Q: The target is a CHCC-type zinc finger domain-containing protein from Alphaproteobacteria.

Target sequence: MLECTSLYQNNKGETLEKLPKITNDEGKKRIVISYKKFNCLGASPPHDHPHIYLDMGEKEDIICPYCGTNFEYKA

Starting nanobody, numbered sequentially: QVQLVESGGRLVQTGGSLRLSCAASGDIRYIASSGWFRQAPGKEREFVAAIDHYDDRPYYADSVAGRFTISRDNAKNTVALQMNSLKPEDTAIYYCAAVSSYYYYPSKIYWGQGTQVTVSS

Folding the sequences together gives this model.
């Protein structure tokens, strides 16, 4: 069993490997989540796209450039 | 900042082959993945292929898997897309893209200007 050890951190010191990883295997246009920082995979491997760290910042949504999924924040 | 310049787009016949190339310059040390998207008339831009810069793992959209091959040349900071068995449905503007990853910062995506590929019947 291999653990993924990330050397990447966001600008607040959070380790990127601990951020949620989200897939859209059902192909939904929109996914509602309760956090603003996450990794998008597009789909479960082997159908994924390159994993990308997305951060909504001050906004309430963000669109993944790879798969086009619109992630919306709702606390 | 990262600059991307595509080349190689042209008119080809159905069943033909074409190779696109993308040269990257600027602050390229932190590019984590790069690849290709396309946009056909009247359609949204869609993912085509990408390659992870850490392990060179390729990714393909289902519509091109088995026909297109993405590759990278580290010495020249280029990413190429070999397109075989071309179909009229592959007609689009092809955009090179690069995704950065840098300590403490979320990913950013950089785009080229695009190169036109037209596949005639």
């Amino acid at each position: 069993m291999l653990e993924c050890t990330s050397l990447y951190q966001n600008n607040k010191g959070e380790t990127l490997e601990k951020l949620p990883k989200i897939t859209n295997d059902e192909g939904k246009k929109r996914i509602v989540i309760s956090y603003k920082k996450f990794n998008c995979l597009g789909a479960s491997p082997p159908h994924d796209h390159p994993h990308i760290y997305l951060d909504m910042g001050e906004k309430e949504d963000i669109i993944c450039p790879y798969c086009g999924t619109n992630f919306e924040y709702k606390a | 900042q990262v600059q991307l310049v595509e080349s190689g787009g042209r008119l080809v016949q159905t069943g033909g082959s074409l190779r696109l190339s993308c040269a990257a310059s600027g602050d390229i040390r932190y590019i984590a993945s790069s690849g290709w998207f396309r946009q056909a008339p009247g359609k949204e831009r869609e993912f085509v292929a990408a390659i992870d810069h850490y392990d060179d793992r390729p990714y393909y959209a289902d519509s091109v898997a088995g026909r297109f091959t993405i590759s990278r040349d580290n010495a020249k900071n280029t990413v190429a897309l070999q397109m075989n068995s071309l179909k009229p449905e592959d007609t689009a503007i092809y955009y090179c893209a690069a995704v950065s990853s840098y300590y403490y910062y979320p990913s950013k995506i950089y785009w080229g200007q695009g190169t036109q590929v037209t596949v005639s019947s």

A: All structures and outcomes here come from computation, and none from experiment.

Q: What does phenylalanine in place of Tyr104, in the nanobody's CDR3, do? The starting design has no reliable placement on the target, so there are no contacts to go by.

A: It ranks about the same. Removing the hydroxyl leaves the placement uncertain, and the starting design remains the baseline.

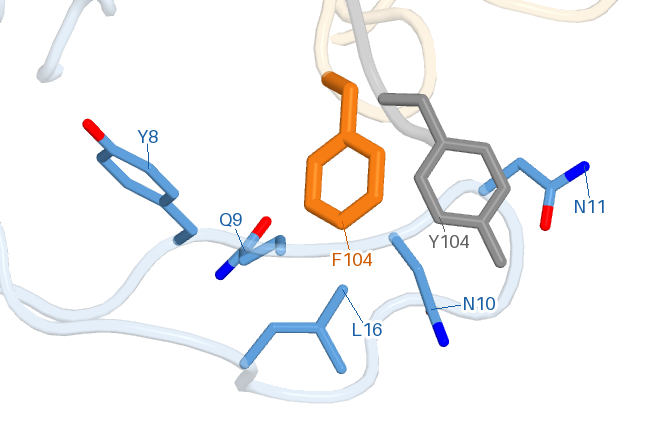
Phenylalanine in place of Tyr104 near target Tyr8 and Leu16, with the old side chain gray, the new one orange and target residues blue. The close-ups each come from a single predicted structure, whose polar contacts are dashed; a bond that most other predictions lack is treated as absent in the text.

Q: What about asparagine in place of Val99 and methionine in place of Ile109, two CDR3 residues without established contacts?

A: This design is far more likely to bind, by the model, and becomes the baseline. Met109 packs against target Ile52, Pro65 and Tyr66, while Asn99 grazes target His51, Ile52 and Tyr66. Flexible methionine may fit that hydrophobic patch, with polar asparagine suiting its edge, but their contributions cannot be separated here.

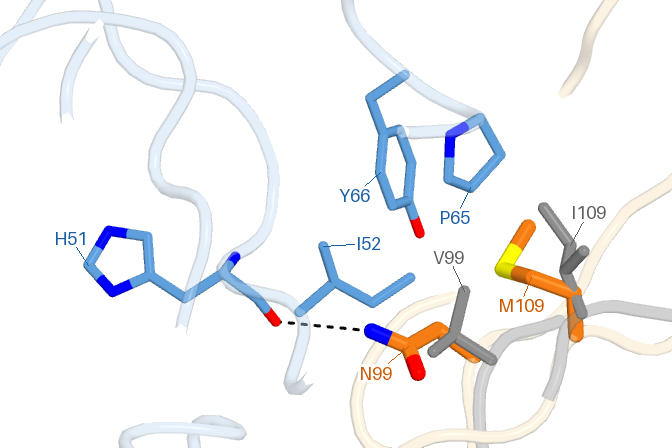
Asparagine in place of Val99 and methionine in place of Ile109, with target His51, Ile52, Pro65 and Tyr66.

Q: Suppose the nanobody has isoleucine in place of Asn99, which lightly touches target His51, Ile52 and Tyr66?

A: It ranks far worse, and the baseline stays. The model can no longer place it reliably. This lone edit suggests that the position prefers a side chain able to form hydrogen bonds.

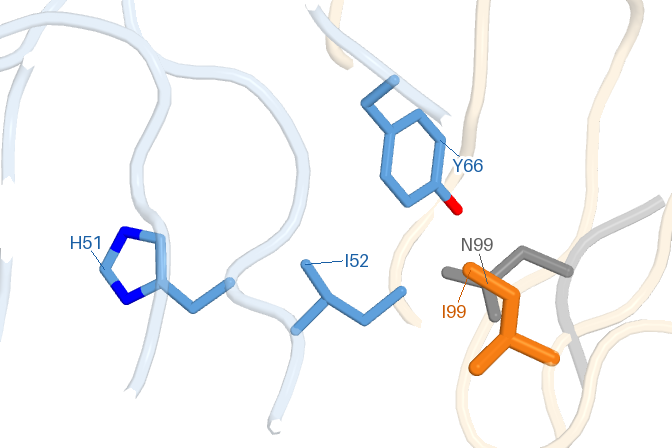
Isoleucine in place of Asn99, with target His51, Ile52 and Tyr66.

Q: And valine in place of that same Asn99, with arginine in place of CDR3's Tyr105, which brushes target Tyr53?

A: A weaker binder is expected, so neither is kept. Val99 packs against target Ile52 and Tyr66, and Arg105 still brushes target Tyr53, but the nanobody shifts and its Met109 loses target Ile52. Added hydrophobic contact at 99 may not compensate for the lost amide.

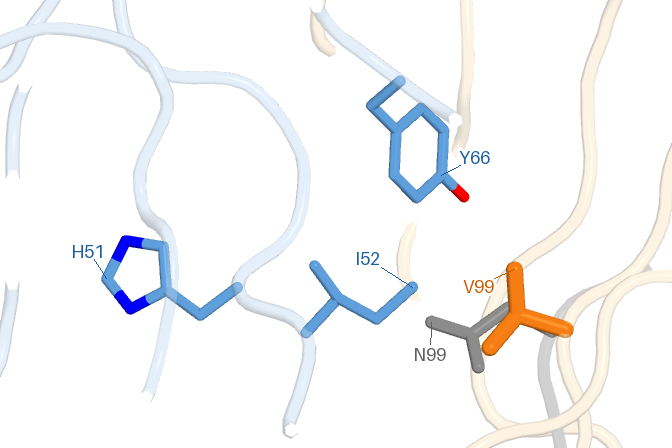
Valine in place of Asn99, with target His51, Ile52 and Tyr66.

Q: The next step has tryptophan in place of CDR2's Ala50, leucine in place of Asn99 and histidine in place of Tyr105. Ala50 rests against target Pro50, and the other two have their light contacts.

A: By the model, binding is far less likely, and the baseline holds. No dependable binding position emerges. Tryptophan could crowd the target's proline and leucine removes the polar group at 99, so either might be responsible.

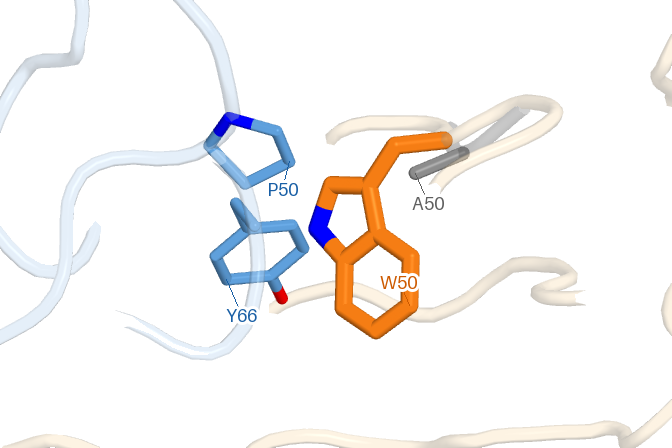
Tryptophan in place of Ala50, laid onto the earlier design's pose, with target Pro50 and Tyr66.

Q: What does phenylalanine in place of Tyr104 do on the present baseline, where the tyrosine has no consistent target contact?

A: It ranks better and is carried forward. The nanobody shifts, and Phe104 packs against target Tyr8. A ring without a hydroxyl is probably easier to bury there. The same edit made no difference in the first step, which suggests that it needs an existing interface to build on.

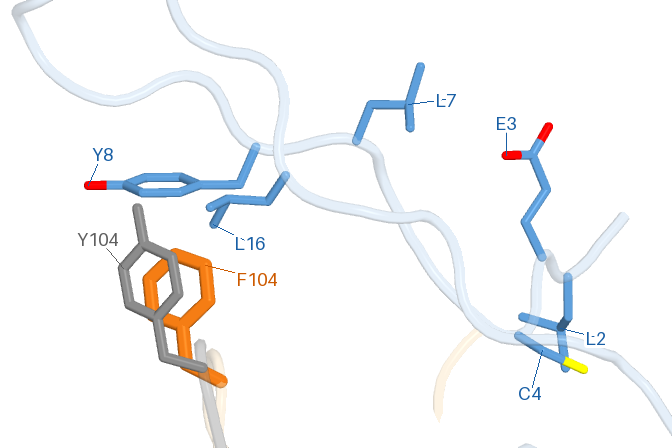
Phenylalanine in place of Tyr104, with target Leu7, Tyr8 and Leu16.

Q: How about arginine in place of Ala50, threonine in place of Asp52 and phenylalanine in place of Asn99? Ala50 meets target Pro50, CDR2's Asp52 has no regular contact, and Asn99 skims target His51, Ile52 and Tyr66.

A: The design is expected to be a far weaker binder and is dropped. Its placement becomes uncertain. Bulk at 50 and a nonpolar residue at 99 are again plausible causes, though neither is isolated.

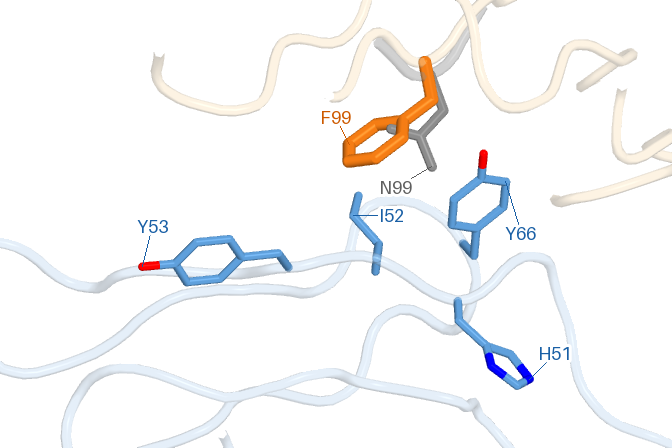
Phenylalanine in place of Asn99, laid onto the earlier design's pose, with target His51, Ile52, Tyr53 and Tyr66.

Q: CDR1's Ser33 lies against target Pro50 and hydrogen-bonds to target Tyr66. What follows from valine in place of Ser33, proline in place of CDR2's noncontacting Asp55, and lysine in place of Tyr105, beside target Tyr53?

A: They rank far worse together, leaving the baseline unchanged. The model finds no convincing arrangement. Valine lacks serine's hydrogen-bonding hydroxyl and proline could distort CDR2, but the cause remains unresolved.

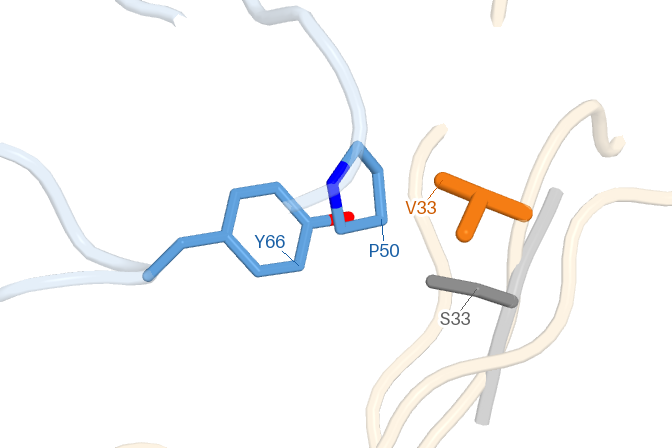
Valine in place of Ser33, with target Pro50 and Tyr66.

Q: Consider aspartate in place of CDR1's Ala32 and, in CDR3, threonine in place of Ser101 and glutamate in place of Lys108. None of the old residues steadily touches the target.

A: The model rates this design more likely to bind, and all three edits join the baseline. The new residues make no steady contacts either, so contacts do not explain the gain. More negative charge or altered loop shape might contribute.

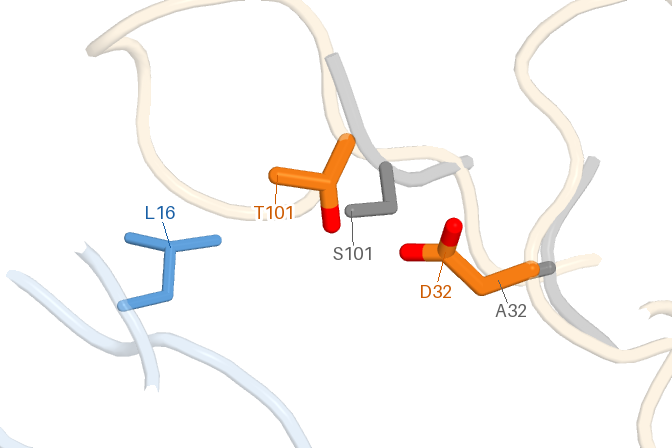
Aspartate in place of Ala32 and threonine in place of Ser101, with target Leu16.

Q: What of threonine in place of Ser34, a CDR1 residue without lasting contact, and arginine in place of Tyr105, which grazes target Tyr53?

A: The ranking is essentially unchanged, and the baseline stands. Thr34 finds no partner, and Arg105 keeps the faint contact. Both positions appear tolerant, which points toward Val99 as the cause of the loss in the fourth step.

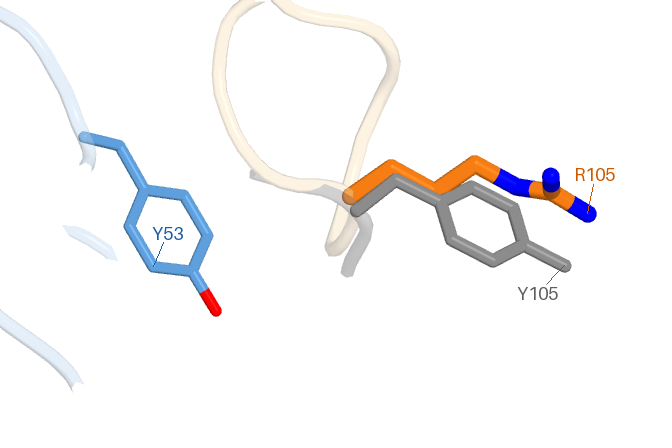
Arginine in place of Tyr105, with target Tyr53.

Q: Take arginine in place of Asn99, lysine in place of Tyr103 and threonine in place of Phe104, all in CDR3. Asn99 now hydrogen-bonds to the backbone of target His51, Tyr103 has no stable contact, and Phe104 leans on target Tyr8.

A: This set ranks worse and is not adopted. Arg99 preserves the hydrogen bond, but neither Lys103 nor Thr104 holds a contact. The nanobody shifts, and its Asp62 meets target His47, while its Ser33, Phe37 and Pro106 lose their packing on target Pro50, Pro65 and Tyr53, respectively. Removing the ring at 104 may be part of the cost.

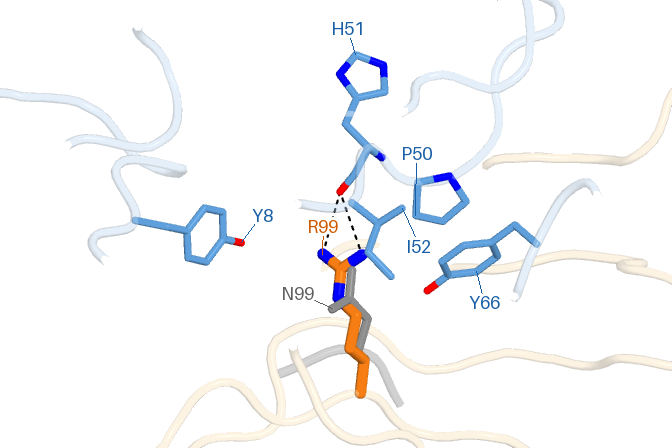
Arginine in place of Asn99, with target Tyr8, Pro50, His51, Ile52 and Tyr66.

Q: What happens with tyrosine in place of Ala50, leucine in place of Tyr59 and asparagine in place of Thr101? Ala50 touches target Pro50, CDR2's Tyr59 lies along target Asp48, His49 and Pro50, and Thr101 has no steady partner.

A: A much weaker binder is expected, so the baseline is retained. The model cannot settle on a placement. Adding a ring at 50 and removing one at 59 could each spoil the fit around the target's proline.

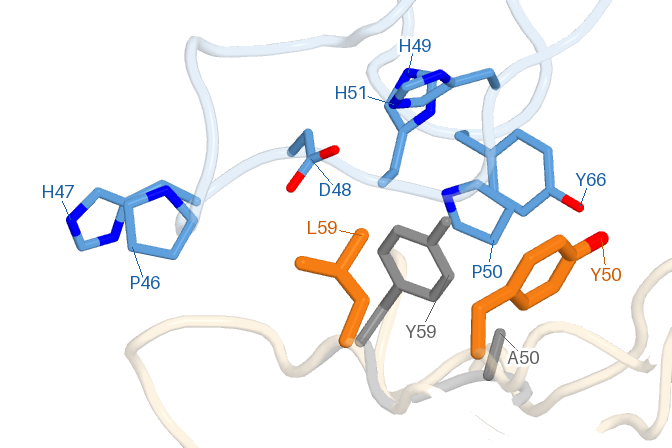
Leucine in place of Tyr59 and tyrosine in place of Ala50, laid onto the earlier design's pose, with target Asp48, His49 and Pro50.

Q: And valine in place of Tyr59, which covers those three target residues, with histidine in place of the noncontacting Tyr103?

A: The pair ranks far worse and is discarded. Val59 reaches only target His49, and His103 just brushes target Tyr8 and Gln9. The nanobody moves, and its framework Phe47 loses target His49 and Pro50. Valine is probably too small to support this loop, although the histidine may also matter.

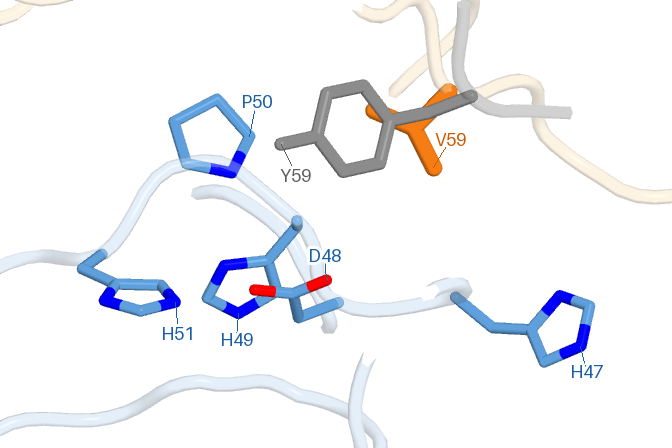
Valine in place of Tyr59, with target Asp48, His49 and Pro50.

Q: What does methionine in place of Ala50 do alone, at the contact with target Pro50?

A: It makes binding far less likely, by the model, so alanine stays. No reliable placement survives. Even a flexible side chain seems too large here, which fits the losses in the steps with tryptophan, arginine and tyrosine.

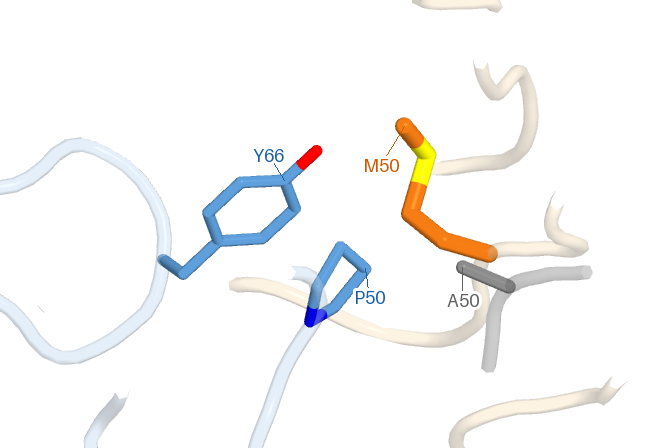
Methionine in place of Ala50, with target Pro50 and Tyr66.

Q: How do threonine in place of Ile28 and threonine in place of Ser34 fare? Neither CDR1 residue keeps contact with the target.

A: Predicted binding is about as strong as before, and the baseline carries on. Neither threonine gains a contact, which probably explains why so little changes.

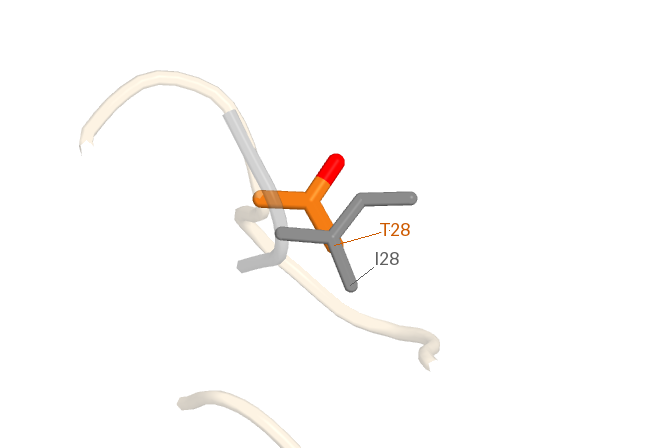
Threonine in place of Ile28, with no target residue close enough to draw.

Q: What about glycine in place of Arg57 and isoleucine in place of Phe104? CDR2's Arg57 forms a salt bridge with target Asp48, and Phe104 packs against target Tyr8.

A: The design ranks far worse, and both edits are rejected. Gly57 has no steady contact, Ile104 only grazes target Leu16 and Tyr53, and the nanobody's Asn99 loses its hydrogen bond to target His51. The missing charge pair and the missing ring may both contribute.

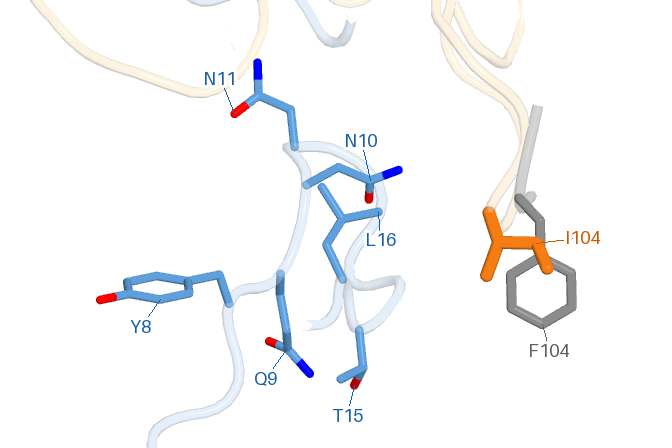
Isoleucine in place of Phe104, with target Tyr8, Gln9 and Leu16.

Q: Which design is best overall?

A: The baseline from the ninth step, which adds Asp32, Asn99, Thr101, Phe104, Glu108 and Met109 to the starting nanobody. It ranks far better than the start, with moderate confidence in its predicted interface.

Its sequence: QVQLVESGGRLVQTGGSLRLSCAASGDIRYIDSSGWFRQAPGKEREFVAAIDHYDDRPYYADSVAGRFTISRDNAKNTVALQMNSLKPEDTAIYYCAANSTYYFYPSEMYWGQGTQVTVSS

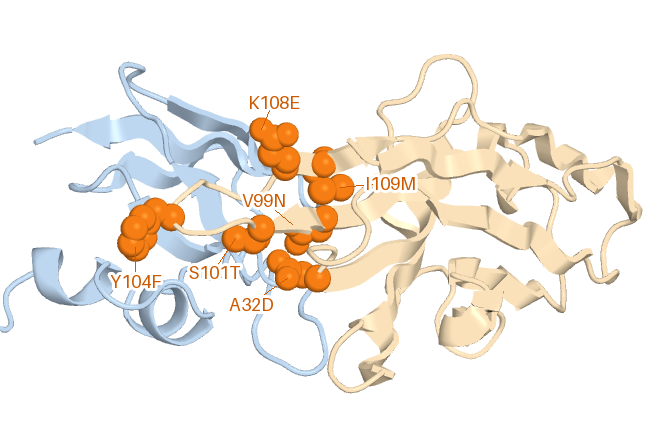
The whole final complex, with the target pale blue, the nanobody pale orange and side chains that differ from the start as orange spheres.

Q: What does this target want from a binder?

A: The predictions favor a close fit around the target loop from Asp48 to Pro50, using the nanobody's small Ala50, aromatic Phe47 and Tyr59, and positive Arg57 opposite target Asp48. They also favor the nanobody's Ser33, whose hydroxyl can bond to target Tyr66, and a polar residue at 99, best seen with asparagine, for the backbone of target His51.

The nanobody's hydrophobic Met109 and framework Phe37 cover target Pro65 and Tyr66, with Met109 also reaching target Ile52, and its Phe104 supplies a ring for target Tyr8. Its Pro106 and Ser107 lie along the target strand, where Ser107 pairs backbone to backbone with target Tyr53, though no step varies either.

The predictions disfavor enlarging the nanobody's Ala50 or putting a hydrophobic residue at 99, each supported by a single edit. Evidence from combined edits also argues against removing its Ser33 hydroxyl, its Arg57 charge or its rings at 59 and 104.